# Designing a nanobody against a bacterial gamma-glutamylcyclotransferase

The target was a bacterial gamma-glutamylcyclotransferase, possibly a single domain of the full protein.

Target sequence: MTDLFVYGTLLRGAPQGALLAHLPRTDARVAGRLFRMPAGYPALVLLPDDHPERGFVHGELVSGVDPRLLVLLDRYEGVDEGLYVRREVDVLVGLLRRPALVYEGVQPARNGGVPIPSGRWTQAVRRGRV

Starting nanobody: EVQLVESGGGLVQPGGSLRLSCAASGRIDNNYFMGWYRQAPGKGRELVAGIYPAVDFTGYADSVKGRFTISRDNAKNTLYLQMNSLRPEDTAVYYCAFLKIVGKHKGEPGPMYWGQGTLVTVSS

Predicted complex (target, then binder):
Amino acid sequence: MTDLFVYGTLLRGAPQGALLAHLPRTDARVAGRLFRMPAGYPALVLLPDDHPERGFVHGELVSGVDPRLLVLLDRYEGVDEGLYVRREVDVLVGLLRRPALVYEGVQPARNGGVPIPSGRWTQAVRRGRV
Amino acid sequence: EVQLVESGGGLVQPGGSLRLSCAASGRIDNNYFMGWYRQAPGKGRELVAGIYPAVDFTGYADSVKGRFTISRDNAKNTLYLQMNSLRPEDTAVYYCAFLKIVGKHKGEPGPMYWGQGTLVTVSS
Repeated sequence: MTDLFVYGTLLRGAPQGALLAHLPRTDARVAGRLFRMPAGYPALVLLPDDHPERGFVHGELVSGVDPRLLVLLDRYEGVDEGLYVRREVDVLVGLLRRPALVYEGVQPARNGGVPIPSGRWTQAVRRGRV
Repeated sequence: EVQLVESGGGLVQPGGSLRLSCAASGRIDNNYFMGWYRQAPGKGRELVAGIYPAVDFTGYADSVKGRFTISRDNAKNTLYLQMNSLRPEDTAVYYCAFLKIVGKHKGEPGPMYWGQGTLVTVSS
């Protein structure tokens, strides 16, 4: 069983979040940058805590993800197609660091991604507002 | 296009059992996520059980583990929820939902297909 940090289309309330709706979630954040891709989905790039351009990407830590569910999620995230890479990361839950998996986007800026300064995938950002 | 019809809801006493059925029309392959959701009055819709046959996945909410069992009859294109040891807090409208799983790059995510719902009331 593995914990997964989600920050976009798998969030609670998003349609594909239904895939994880049986698992406990808590608010979390990770050091990095968030982009809105041209096709309308988010992509995270991880950055070190001391990186001068780092911000926080806000999301949820999902507990207890089954390995068979990870195979489904890899397919959904297009890992074999080079869209996302599943990474190990420490996320922050409040002040505590927790190990998790995350789907990092492959070169979002080079692939037409537009930065999301807030680091939050909101309904307005989904629609291309703000 | 997928159409879903739930049945099997009703009034039952605490400790009782019900079996919900969800008949699906259309061609359903193993790349569909299939789930039972419930919505109590004034609450949001929550997943109680889900299945994804392509990877032999089955999952349950903690509140129903050990009491509810999701299953599927491929020949009948039907999803089931066996609900045992029912409690008053299980009272809700129960919906089945199907979602075809495709990669993000292949277009916008497809819709969740939802049934009309079937009411389960657990009361003395």

The site was largely helical. On the target, Leu19, Leu69, Val71 and Leu72 offered nonpolar surface and Tyr41 and Tyr76 aromatic rings, among polar or charged residues such as Gln16, His22, Asp66, Arg68, Arg75 and Glu81.

Residues are numbered sequentially along each chain, not by an antibody scheme. All structures and binding effects here were computed, not measured, and may be mistaken. Each trial mutated the best design so far and was compared with it.

## 1. Tyr52Glu + Gly59His

These CDR2 mutations made the nanobody far less likely to bind, by the model. Binder Tyr52 had rested against target Leu72 and hydrogen-bonded to Arg75, while binder Gly59 made no lasting contact. The mutant could not be placed reliably, so its contacts offered no explanation. A carboxylate beside a leucine is plausibly costly, but either mutation could have been responsible.

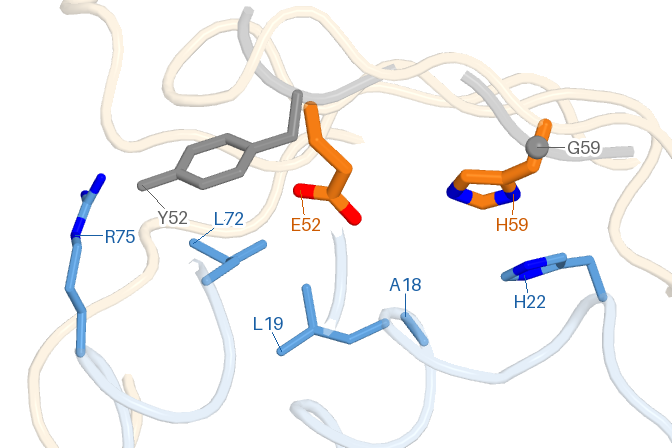
Tyr52Glu + Gly59His near target Leu19, Leu72 and Arg75, with old side chains in gray, new ones in orange and target residues in blue. These views use one predicted model apiece and draw its polar contacts as dashes; the discussion ignores those that don't recur across predictions.

## 2. Ala54Lys + Ile101Thr

The model judged this pair less likely to bind. In CDR2, Lys54 replaced an alanine that had grazed target Arg75, bringing two positive charges together. In CDR3, the smaller, more polar Thr101 gave up isoleucine's contact with target Leu19. Repulsion and lost nonpolar packing may both have contributed.

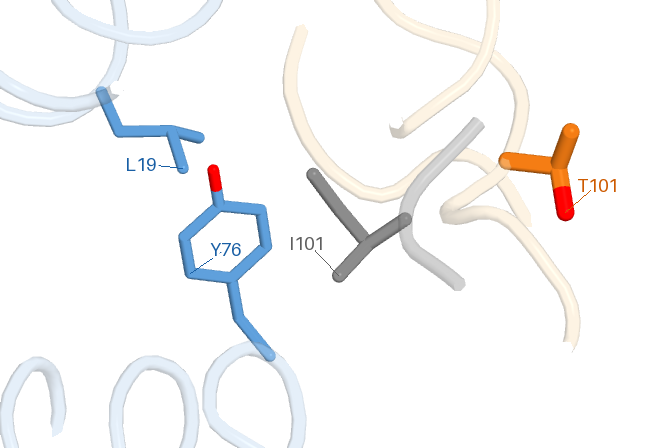
Ile101Thr with target Leu19 and Tyr76.

## 3. Ala54Ser + Phe57Tyr

With these CDR2 mutations, predicted binding became more likely, and both were carried forward. Binder Ser54 made a backbone hydrogen bond to target Arg75. Tyr57 kept phenylalanine's contact with target Leu69, also lay against Asp66 and Arg68, and hydrogen-bonded to His22. Nearby, binder Tyr52 gained hydrogen bonds to target His22 and the Leu19 backbone. Tyrosine probably suited this mixed surface by adding a hydroxyl while keeping the ring, though the credit could not be divided between the mutations.

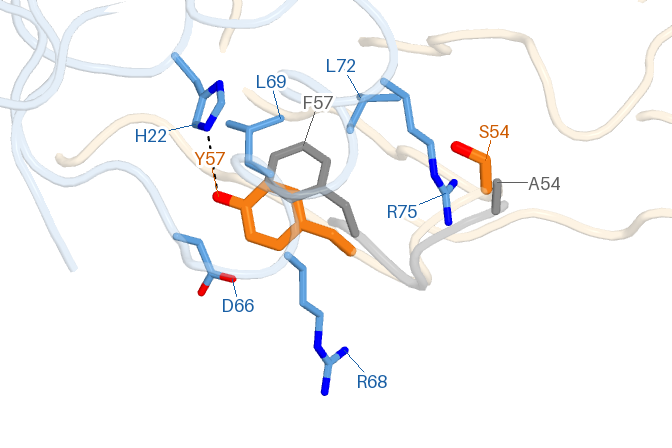
Ala54Ser + Phe57Tyr with target His22, Asp66, Arg68, Leu69 and Arg75.

## 4. Ile101Leu + Lys104Leu

Binding was modelled as far less likely after these CDR3 mutations. Leu101 touched target Leu19 and Leu72, as isoleucine had. Leu104 retained lysine's packing against target Thr9, Tyr41, Tyr76 and Tyr84 and its backbone hydrogen bond with Tyr76, but could not form the salt bridge to Glu77. That was the visible loss, although it did not establish the cause of so large a drop.

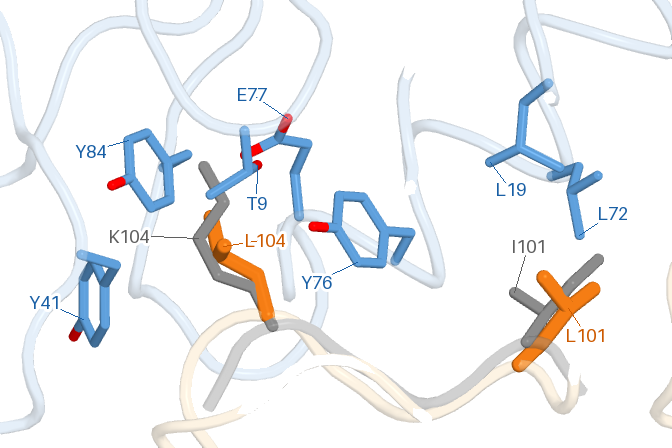
Ile101Leu + Lys104Leu with target Leu19, Tyr41, Leu72, Tyr76 and Glu77.

## 5. Tyr57Arg + Pro109Arg

This variant was much less likely to bind, according to the model. Binder Arg57 kept the hydrogen bond to target His22 and formed a salt bridge with Asp66, but no longer lay against Arg68. In CDR3, Arg109 lost proline's contacts with target Pro15 and Gln16, and binder Phe33 also left target Leu19. The new salt bridge apparently could not offset the lost packing.

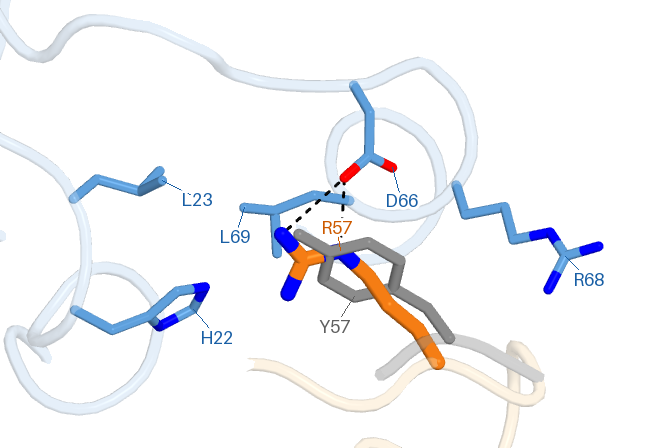
Tyr57Arg with target His22, Asp66, Arg68 and Leu69.

## 6. Gly103Pro + Lys104Pro

The model rated these CDR3 mutations as more likely to bind, and both joined the best design so far. Binder Pro103 settled against target Tyr76, which glycine had only brushed. Pro104 touched target Tyr41 and Tyr76, giving up both the Glu77 salt bridge and the backbone hydrogen bond with Tyr76. Meanwhile, binder Lys100 and Val102 gained backbone hydrogen bonds to target Gln16.

Prolines restrict the backbone and pack well on aromatic rings, so the pair may have held the loop in a fitting shape. The salt bridge was evidently dispensable here, which cautions against blaming its loss alone for trial 4.

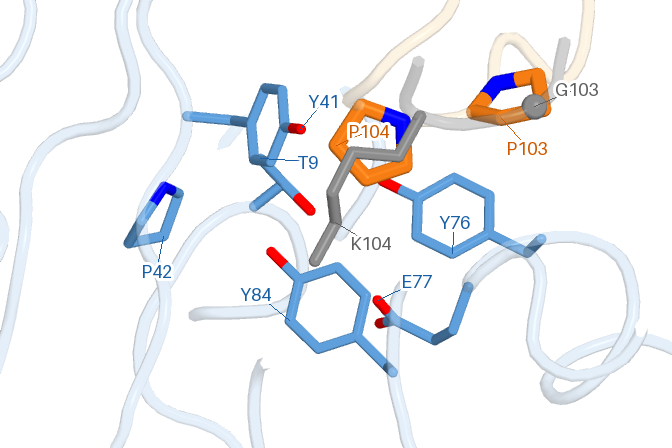
Gly103Pro + Lys104Pro with target Tyr41, Tyr76 and Glu77.

## 7. Asp56Asn + Tyr57His

The predicted likelihood of binding stayed about level, and neither CDR2 mutation was kept. Binder Asn56 lost aspartate's backbone hydrogen bond to target Arg68. His57 still lay against target Asp66 and Arg68 but lost the His22 hydrogen bond and the Leu69 contact. A smaller ring may have been enough, although the contacts did not explain why these losses cost so little.

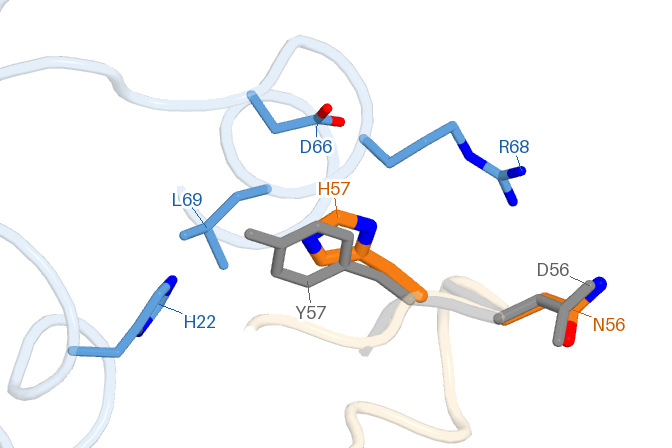
Asp56Asn + Tyr57His with target His22, Asp66, Arg68 and Leu69.

## 8. Leu99Pro

On its own, this CDR3 mutation left the nanobody far less likely to bind in the model. Binder Leu99 had touched target Gln16; proline made no lasting contact, and binder Pro103 also came away from target Tyr76. That more distant loss suggests that proline, with its constrained backbone and missing amide hydrogen, distorted the loop from its base.

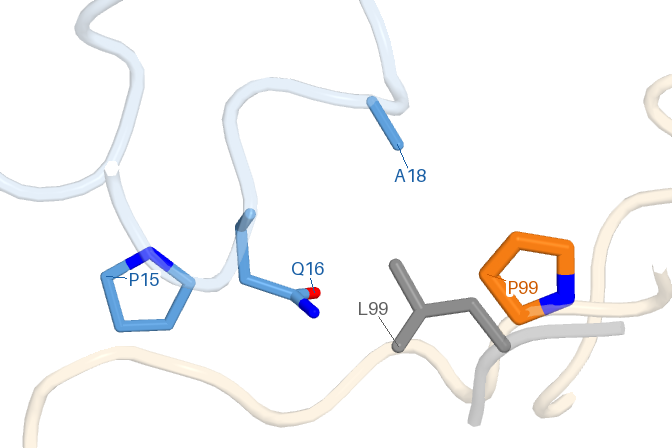
Leu99Pro with target Pro15, Gln16 and Ala18.

## 9. Tyr52His

By the model, this CDR2 variant was about as likely to bind as the best design so far, and it was not adopted. Histidine preserved the hydrogen bond to the target Leu19 backbone and the packing on Leu19 and Leu72, while losing His22 and Leu69. Binder Lys100 also lost its bond to target Gln16. The retained contacts were probably the important ones, and either polar ring could supply them.

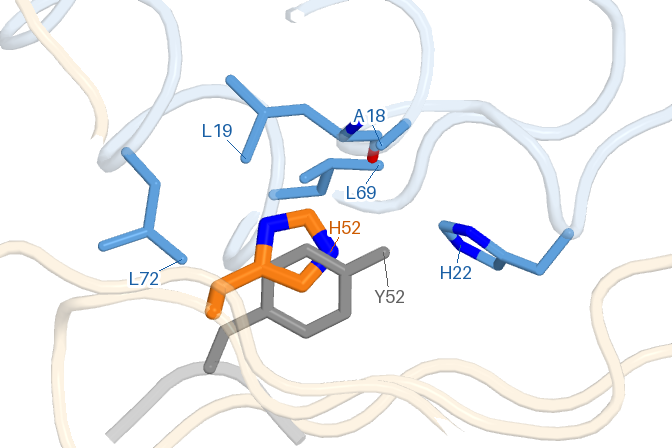
Tyr52His with target Leu19, His22, Leu69 and Leu72.

## 10. Phe33Gln

This CDR1 mutation raised the modelled likelihood of binding and was carried forward. Phenylalanine had rested on target Ala18 and Leu19. Glutamine kept the Leu19 contact and hydrogen-bonded to the Ala18 backbone, while binder Leu99 also reached target Leu19. The amide probably helped by satisfying a backbone group that a phenyl ring could only cover.

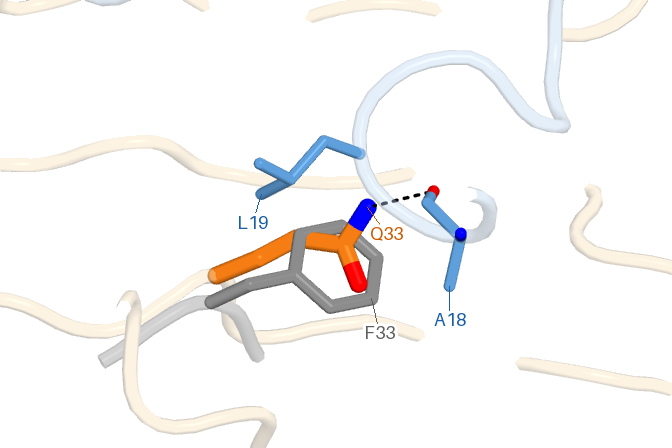
Phe33Gln with target Ala18 and Leu19.

## 11. Leu99Val + His105Asn

These CDR3 mutations made binding neither clearly more nor less likely in the model, and were set aside. The shorter Val99 only skimmed target Pro15, Gln16 and Ala18, where leucine had packed on Gln16 and Leu19. Asn105 kept histidine's contacts with target Tyr41 and Leu83 but not its hydrogen bond to Glu81. Binder Lys106 lost its salt bridge to target Glu81, and binder Pro103 left target Tyr76. The unchanged outcome suggests that the Glu81 bonds were not essential.

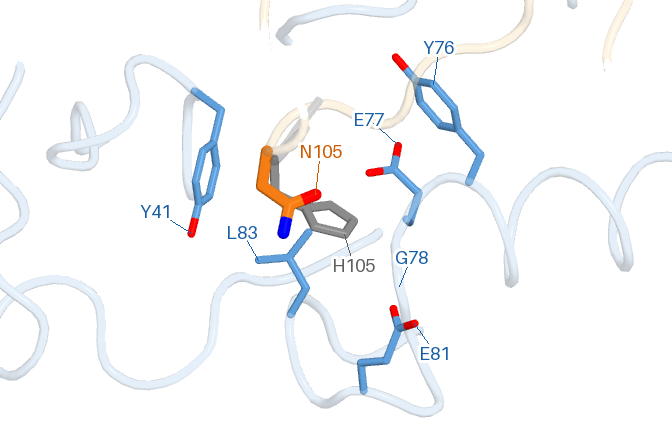
His105Asn with target Tyr41, Glu81 and Leu83.

## 12. Ser54Ile + Tyr57Glu

The model found this CDR2 pair far less likely to bind. Binder Ile54 lost serine's backbone hydrogen bond and made only glancing contact with target Leu72 and Arg75. Glu57 still touched target Arg68, but lost His22 and Leu69 and placed a negative charge near Asp66. Repulsion and removal of the ring were plausible causes, though neither was isolated.

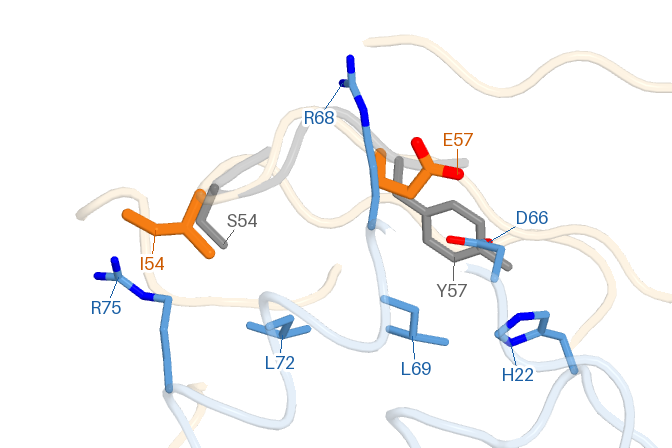
Ser54Ile + Tyr57Glu with target His22, Asp66, Arg68, Leu69 and Arg75.

## 13. Ile101Leu + Val102Asn

Predicted binding became less likely with these CDR3 mutations. Leu101 still met target Leu19 and Leu72, and Asn102 kept valine's backbone hydrogen bond to target Gln16. Only binder Pro109's contact with Gln16 disappeared, which explained little. Both mutations removed beta-branched side chains that may have steadied the loop. Ile101Leu had also featured in trial 4, but never appeared alone.

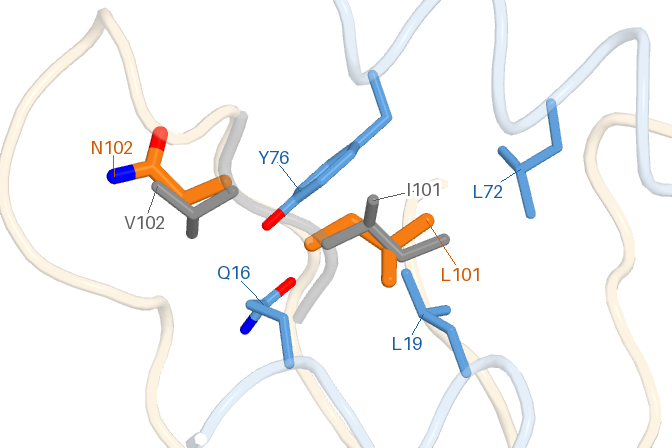
Ile101Leu + Val102Asn with target Gln16, Leu19 and Leu72.

## 14. Ser54Pro + Leu99Ala

This combination was far less likely to bind, by the model. Binder Pro54 lost the backbone hydrogen bond to target Arg75, and Ala99 reached neither target Gln16 nor Leu19. Binder Gln33 traded its bond to the target Ala18 backbone for bonds to Gln16 and the Leu19 backbone, while binder Tyr52 lost its own bond to that backbone. A gap at position 99 or a distorted CDR2 could have driven this rearrangement.

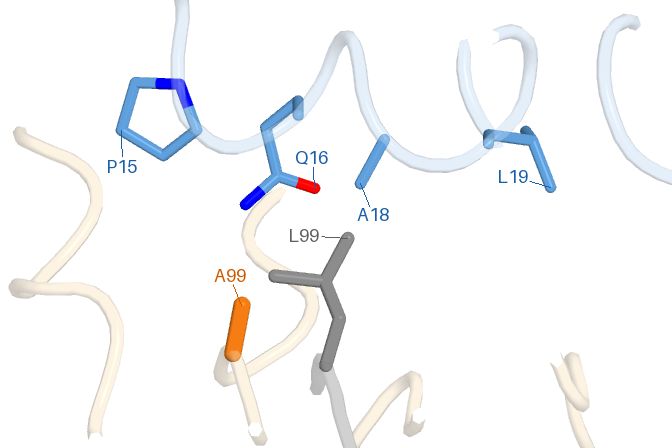
Leu99Ala with target Gln16, Ala18 and Leu19.

## 15. Ser54Ile + Leu99Asn

The modelled chance of binding was roughly unchanged, and the pair was not retained. Binder Ile54 again lacked the bond to target Arg75, while Asn99 exchanged leucine's packing for a hydrogen bond to target Gln16. Unless Asn99 masked a penalty, isoleucine was tolerable at 54, pointing to Tyr57Glu as the likelier problem in trial 12.

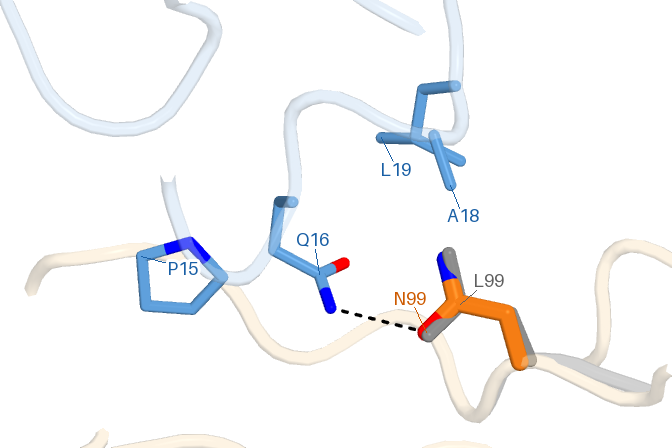
Leu99Asn with target Gln16, Ala18 and Leu19.

## What the predictions favor

The best design overall came from trial 10 and carried Phe33Gln + Ala54Ser + Phe57Tyr + Gly103Pro + Lys104Pro. By the model, it was far more likely to bind than the starting nanobody, and its interface was predicted with confidence.

Final sequence: EVQLVESGGGLVQPGGSLRLSCAASGRIDNNYQMGWYRQAPGKGRELVAGIYPSVDYTGYADSVKGRFTISRDNAKNTLYLQMNSLRPEDTAVYYCAFLKIVPPHKGEPGPMYWGQGTLVTVSS

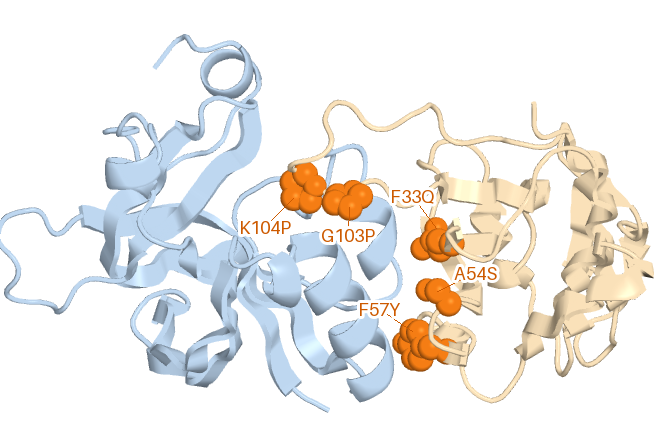
The final complex, with the target in pale blue, the binder in pale orange and side chains that differ from the start as orange spheres.

The predictions favored covering target Leu19 and Leu72 with a polar ring at binder position 52 and isoleucine at 101, alongside glutamine at 33 to bond with the target Ala18 backbone. Against target Asp66 and Arg68, binder position 57 suited tyrosine or histidine, with serine the favored companion at 54. In CDR3, the model preferred paired prolines at 103 and 104 against target Tyr41 and Tyr76, with backbone hydrogen bonds to target Gln16. Binder position 99 accepted leucine, and apparently valine or asparagine.

The clearest thing to avoid was proline at binder position 99. Paired mutations also argued, less directly, against charged residues at 52, 54 or 57, proline at 54, alanine at 99, and replacing Ile101 or Pro109. Overall, the predictions favored close packing and neutral hydrogen bonds over added charge.